# Fitting a minibinder to NusG, substitution by substitution

A tryptophan sits on a loop of NusG, the transcription termination/antitermination protein from Novosphingobium, offering a broad ring for a partner to lean on. Around it, the site mixes other hydrophobic side chains with several arginines. Our binder is a helical miniprotein of 70 residues.

The target sequence: MSVSCNTGSSRRDFGAWYVAVTQPRRESMAIENLRRQNFPTFFPRVPQGAARSRSVALAPLFPGYVFVSFCRETHRWQSINGTVGVRTLLGRESRGPARVPRATMDALFSRCPQGVWDSAVGTLQRGDPVKVVSGPLAGASARFDEFLPRERVRILLQCLGGEVEASCSVASIEEML

The starting binder: MSDSAEVGIFLLRPLGKYLGHPSLVEEFVRLVESDDEDSDKEIEKLLKKNSNKVEIIDQLAAFYDELRSQ

In silico complex, binder last:
Amino acid sequence: MSVSCNTGSSRRDFGAWYVAVTQPRRESMAIENLRRQNFPTFFPRVPQGAARSRSVALAPLFPGYVFVSFCRETHRWQSINGTVGVRTLLGRESRGPARVPRATMDALFSRCPQGVWDSAVGTLQRGDPVKVVSGPLAGASARFDEFLPRERVRILLQCLGGEVEASCSVASIEEML
Amino acid sequence: MSDSAEVGIFLLRPLGKYLGHPSLVEEFVRLVESDDEDSDKEIEKLLKKNSNKVEIIDQLAAFYDELRSQ
């Protein structure tokens, strides 16, 4: 995929992301001031407890760190270090700011489409070992097959003579490591 | 290890936890940080063994590829 610097208002970023280390409890201030300088920012948060998707208090996924996007070759990114609320860009002084790996940013955006972590339902993959922890099949070992509508899953129970399909609530299974 | 790699490791740990694979990420990080003769082979073996975990494996593989290019 080709990446270029751009200034479009509908664009998420300039193709590269970096990390601004904020002063304690100054993330919102840093974000506001970076945005006023036209730097896109990203500050992912997660519901407290991580296992719940209810309307609860949100906590930073990375406390004290704000993602910021700029083109290292063409933007005046050095102004970020002097931004109120920002302590410094993450990186070694002699090498400048450290770029966040692209795959990491893509995963974070995919998982946090509005800046808030979408719950962990999508972490299971076909074939993953799971254990049924509640309901009529509690105690059974199985392999995850696929998600079904209405927060259910299809699993493949391990039986003598093969595997048997069953369905249960997502809440009734846990991943085995 | 590069500055980008250090940032990547820092970010991988919480991601592994929230994606449901914290042990996989810790083993990966252990191998990356050990930097001994067999680490590259063990990393490739770990990634292949877990290839069905597409979301986290894509991140680990991309991180590892970036590490090797430095």

Nothing here is measured in a lab: structures and outcomes alike are computed. The binder meets NusG mainly through helices 1 and 4. A script chooses substitutions in the binder, and each trial is compared with the reference, the best design up to that point.

## 1. Should D3→H and L11→G go into affinity maturation?

Both sit in helix 1. D3 forms a salt bridge and a backbone hydrogen bond with target R92, while L11 nestles among target F62, F67, V100 and T104.

Prediction: No, they seem to undermine binding severely. No reliable pose emerges. Losing either the charge pair or the hydrophobic anchor could be responsible.

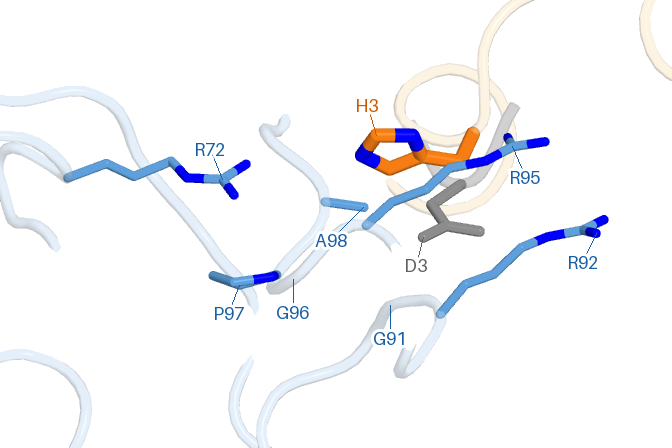
D3→H near target R92, R95 and A98, with the old side chain gray, the new one orange and target residues blue. Throughout, dashed lines are the polar contacts of just the one model drawn; the discussion ignores those that don't recur across predictions.

## 2. Does V7→F strengthen the binder's hold?

V7, in helix 1, rests against target L90 and V100.

Prediction: No, binding gets weaker. The ring also reaches target V19, but the pose shifts, binder S4 loses its hydrogen bond to target R99, and binder L11 and L15 give up some packing. Phenylalanine is probably too bulky here.

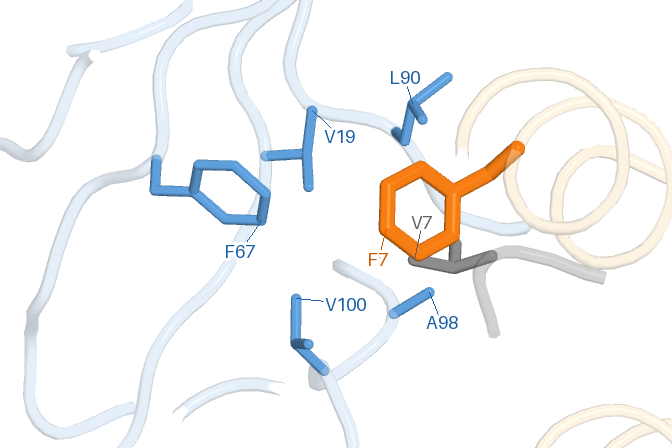
V7→F among target V19, L90 and V100.

## 3. Does G8→E give NusG a stronger partner?

G8, in helix 1, only grazes target P101.

Prediction: No, a weaker one. The binder finds no dependable pose, so contacts cannot explain the result. There may be little room for a side chain, especially a charged one.

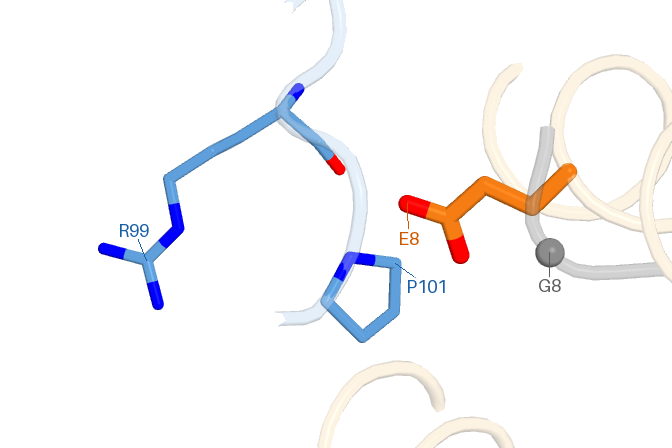
G8→E beside target R99 and P101.

## 4. How do F10→M and E55→A change affinity?

F10, in helix 1, leans on target Y65. E55, in helix 4, forms a salt bridge with target R111.

Prediction: They probably raise it greatly, and this becomes the reference. In a shifted pose, M10 touches both Y65 and target L90, while A55 meets target G122. Binder A62 and E66 settle against target A103. Flexible methionine and compact alanine may let the helices seat better, though neither can take the credit alone.

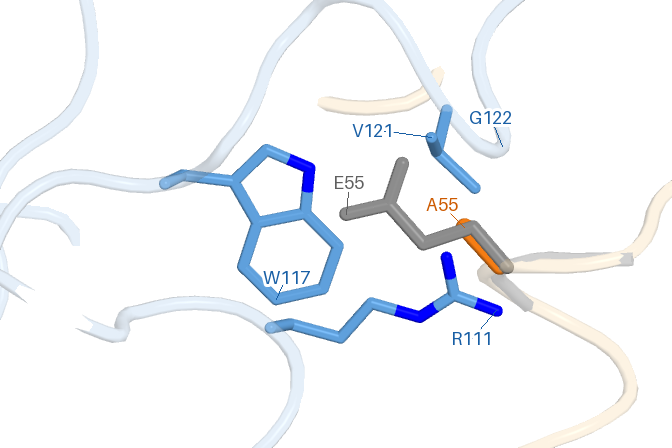
E55→A near target R111, W117 and G122, with the old binder laid onto the new pose.

## 5. Do L24→I and E66→R belong in affinity maturation?

L24, in helix 2, has no lasting target contact. E66, in helix 4, pairs with target R99, lies along target P101 to A103, and hydrogen-bonds to the backbone of R102 and A103.

Prediction: No, binding seems to suffer badly. I24 stays out of contact, R66 keeps only P101, and binder F63 loses that same proline. The likely problem is that arginine can neither pair with R99 nor accept backbone hydrogen bonds, although L24→I may contribute.

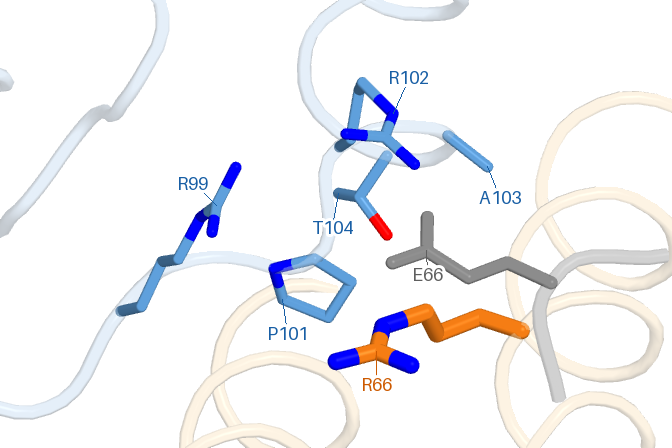
E66→R beside target R99, P101, R102 and A103.

## 6. Does A62→P tighten the binder's grip?

A62, in helix 4, sits against target A103.

Prediction: No, binding gets much weaker. P62 loses that contact and the pose moves, separating binder S4, M10 and F63 from target R99, L90 and P101, respectively. Proline lacks the backbone NH that helices rely on, and may distort helix 4 in this particular design.

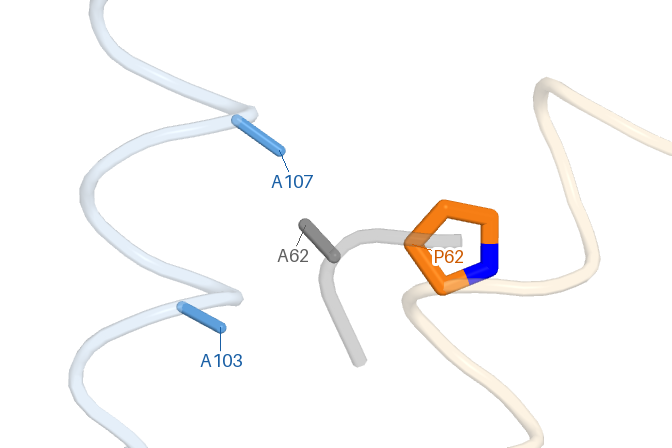
A62→P near target A103 and A107.

## 7. Does V7→Y make a stronger partner than the reference?

V7 still lies against target L90 and V100.

Prediction: No, a far weaker one, with no trustworthy pose. Both aromatic replacements have now lost to valine, suggesting a snug space that suits a small hydrophobic side chain.

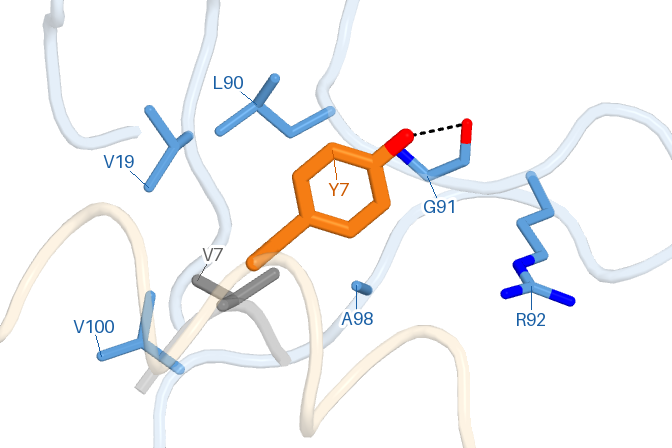
V7→Y among target V19, L90, R92 and V100.

## 8. What does L15→I do to affinity?

L15, in helix 1, touches target L61 and the loop tryptophan, W117.

Prediction: It probably raises it, and I15 is carried forward. The isoleucine keeps W117 and trades L61 for target F62 and L108. Binder L11 regains target T104, and binder Y18 adds a backbone hydrogen bond with target T123. Since leucine and isoleucine are isomers, the gain likely comes from shape.

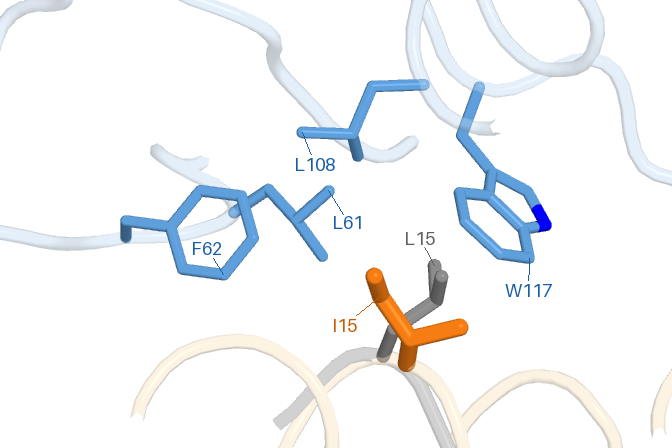
L15→I among target L61, F62, L108 and W117.

## 9. Should L11→I and L19→R enter affinity maturation?

In helix 1, L11 contacts target F62, F67, V100 and T104, while L19 rests on target R111 and W117.

Prediction: No, they seem to undermine binding sharply. I11 keeps its neighbors and adds target L108. R19 retains W117 but brings a positive charge close to R111, and binder Y18 loses target T123 and F147. Repulsion is a plausible cause, though the substitutions are not tested separately.

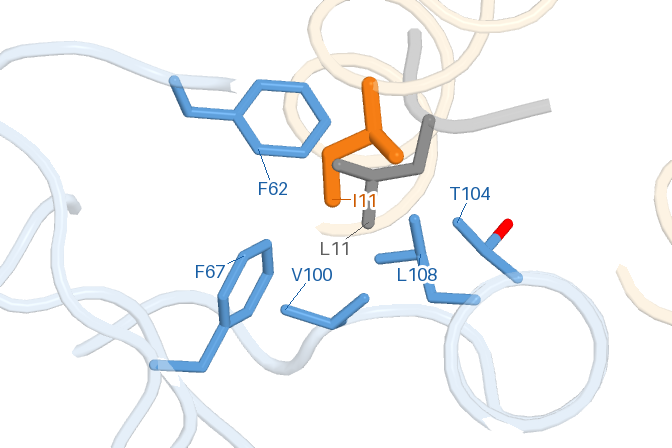
L11→I among target F62, F67, V100, T104 and L108.

## 10. Does H21→E strengthen the hold on NusG?

H21, in the loop after helix 1, hydrogen-bonds to target E175.

Prediction: Yes, it strengthens binding, giving a new reference. E21 itself makes no persistent contact, so the benefit looks indirect. The pose shifts: binder D3 reaches target R95, binder D58 forms a salt bridge with target R111, and binder Q59 hydrogen-bonds to the backbone of target A107. These gains may outweigh the loss of the contacts with target T104, L108 and T123 acquired in trial 8.

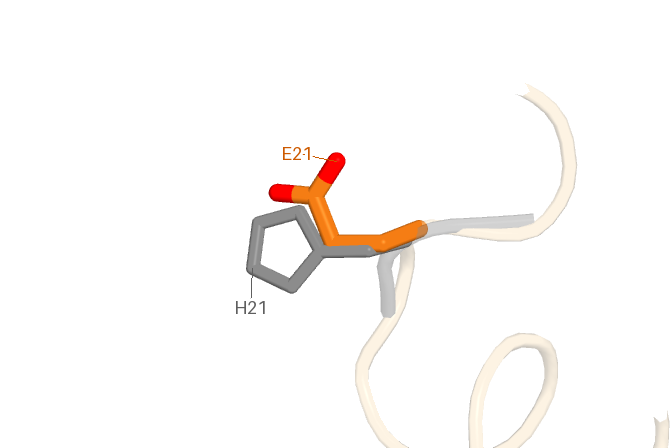
H21→E with the old binder laid onto the new pose and no target residue close enough to draw.

## 11. Does D36→S offer NusG a stronger partner?

D36 lies in a binder loop, without any regular target contact.

Prediction: No, an equivalent one, so the reference stands. S36 is likewise uninvolved, which probably explains the tolerance. Binder Q59 slips off target W117 at no apparent cost.

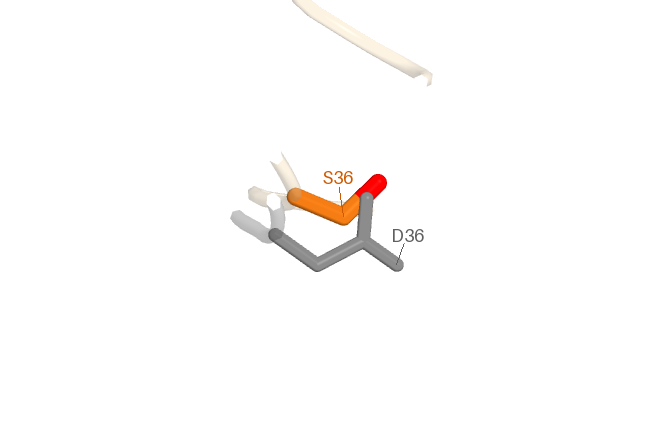
D36→S, with no target residue near enough to show.

## 12. How do D3→E and E6→N affect affinity?

In helix 1, D3 now forms salt bridges with target R92 and R95, and E6 also pairs with R92.

Prediction: They probably leave it unchanged, and neither is kept. E3 touches both arginines but bridges only to R92, while N6 drops out of contact. An acid at position 3 may be enough to satisfy this positive patch.

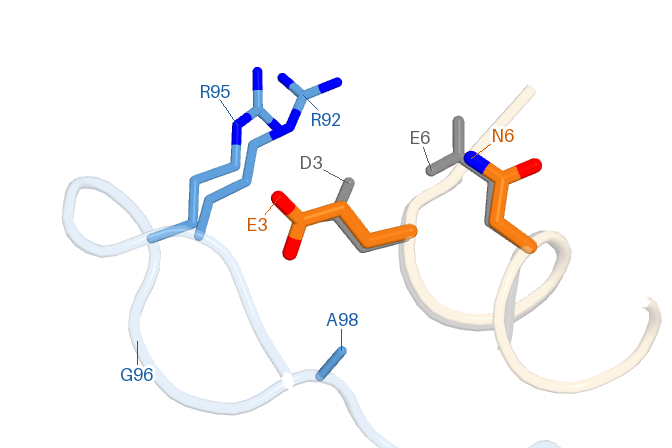
D3→E and E6→N near target R92 and R95.

## 13. Should V54→P go into affinity maturation?

V54, in helix 4, brushes target R111, G122 and T123.

Prediction: Optional; binding seems unaffected, and the reference keeps valine. P54 contacts target A171, and binder M10 picks up target Y65 again. Position 54 is near the start of its helix, where proline is often easy to accommodate.

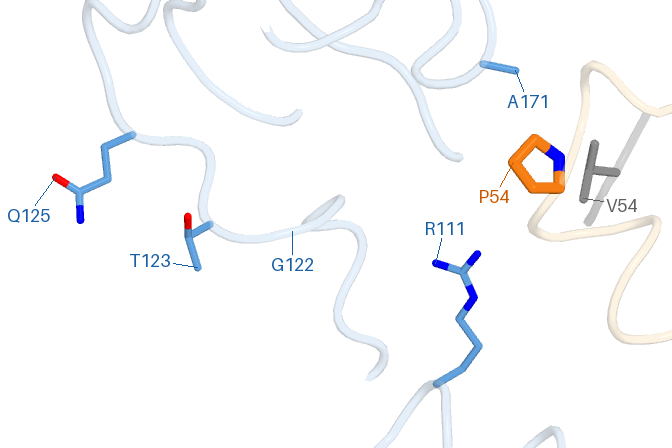
V54→P near target R111, G122, T123 and A171.

## 14. Do P14→R and A62→P strengthen the binder's hold?

P14, in helix 1, lies against target F62. A62, in helix 4, touches target A103.

Prediction: Yes, they strengthen binding, and both join the reference. R14 keeps F62, adds target P63 and donates a hydrogen bond to the backbone of target L61. P62 only skims A103.

Arginine's long stem and polar tip look well suited to this loop, and removing a proline may also steady helix 1. A62→P alone fared badly in trial 6, which points toward R14 as the helpful change. But the reference has changed since then, so that remains an inference.

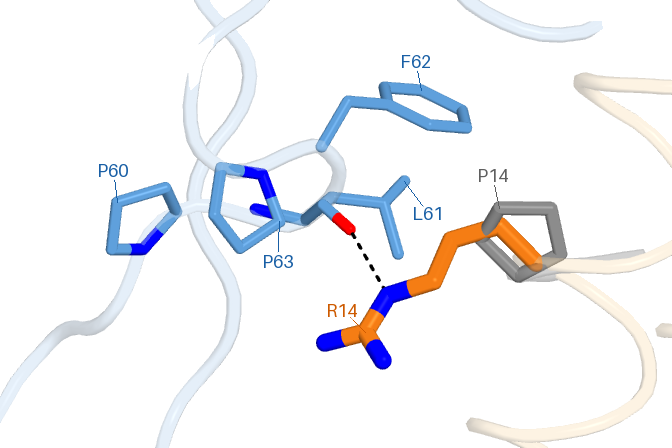
P14→R beside target P60, L61, F62 and P63.

## 15. Do G8→L and D58→M give NusG a stronger partner?

G8, in helix 1, lies just within reach of target P101 and T104. D58, in helix 4, pairs with target R111.

Prediction: No, a much weaker one. Neither new side chain finds a stable contact. The pose shifts, and binder M10, L19 and Q59 lose their links to target L90, W117 and the A107 backbone, respectively. Crowding at position 8 would fit trial 3, but the missing salt bridge could matter too.

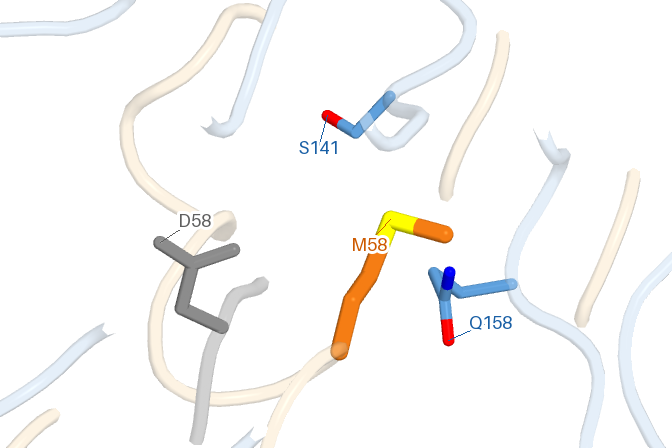
D58→M near target S141 and Q158, with the old binder laid onto the new pose.

## 16. How does R14→Y change affinity?

R14, in helix 1, lies across target F62 and P63 and hydrogen-bonds to the backbone of target L61.

Prediction: It probably lowers it a great deal. Y14 keeps F62 and P63 and adds target Y65, but loses the hydrogen bond. As the binder shifts, its V7 leaves target L90 and V100, and its D58 parts from target R111. A rigid ring apparently cannot match arginine's flexible reach.

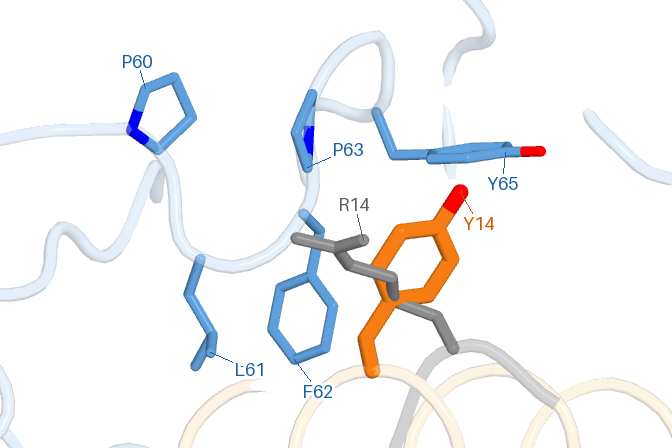
R14→Y beside target L61, F62, P63 and Y65.

## 17. Does E66→Q belong in affinity maturation?

E66, in helix 4, lies along target P101 to A103 and hydrogen-bonds to the backbone of R102 and A103. It no longer pairs with target R99.

Prediction: Optional; binding seems about the same, so E66 stays. Q66 retains only A103, hydrogen bond included. Together with trial 5, this suggests that accepting a hydrogen bond matters more here than carrying a negative charge.

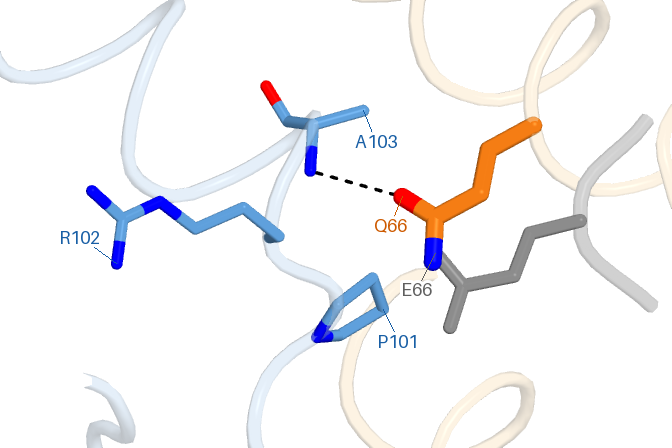
E66→Q beside target P101, R102 and A103.

## 18. Does D3→K strengthen the grip on NusG?

D3, in helix 1, makes salt bridges with target R92 and R95.

Prediction: No, binding gets far weaker, and the reference is unchanged. K3 holds no target contact, and binder E6 loses its own bridge to R92. The arginines probably repel lysine, consistent with glutamate being tolerated here in trial 12.

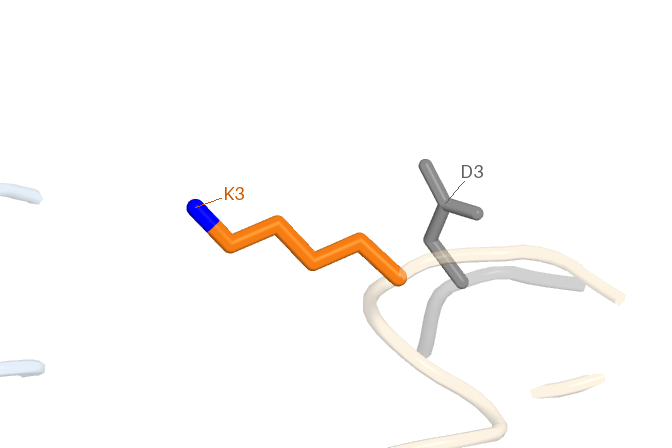
D3→K with the old binder laid onto the new pose and no target residue within drawing range.

## What NusG wants from a binder

The best design comes from trial 14 and carries F10→M, P14→R, L15→I, H21→E, E55→A and A62→P. It has a confidently modelled interface and is predicted to bind far better than the starting binder.

Its sequence: MSDSAEVGIMLLRRIGKYLGEPSLVEEFVRLVESDDEDSDKEIEKLLKKNSNKVAIIDQLAPFYDELRSQ

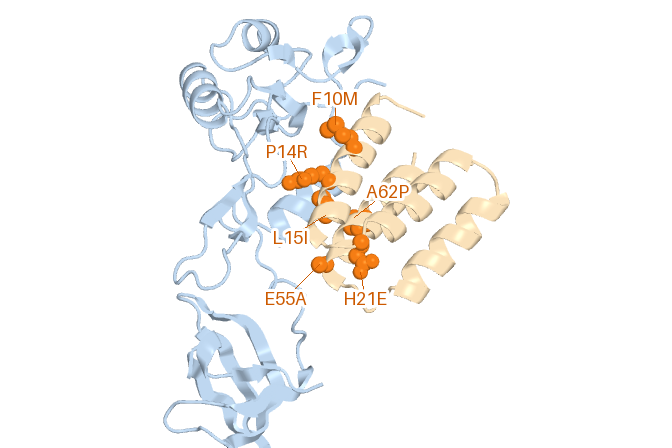
The final complex, with the target pale blue, the binder pale orange and side chains that differ from the start as orange spheres.

The predictions favor a well-fitted hydrophobic face on binder helix 1. Small V7 meets target L90 and V100, M10 meets Y65 and L90, and L11 meets F62 and F67. Binder I15, Y18 and L19 gather around target W117. At position 14, arginine supplies both packing and a hydrogen bond to the target's L61 backbone.

Around that face, the models favor an acid at binder position 3 for target R92 and R95, and glutamate over histidine at 21, apparently indirectly. On helix 4, D58 pairs with target R111, Q59 bonds to the A107 backbone and F63 covers P101. Position 66 suits a hydrogen-bond acceptor, glutamate or glutamine, facing target A103.

The predictions argue against aromatic rings at binder position 7, tyrosine at 14, replacing G8 with something large, and lysine at 3. Arginine at 19 or 66 also looks risky, though each is tried only alongside another substitution. Proline at 62 calls for caution, since it appears in the best design yet is predicted to weaken binding sharply when tried alone.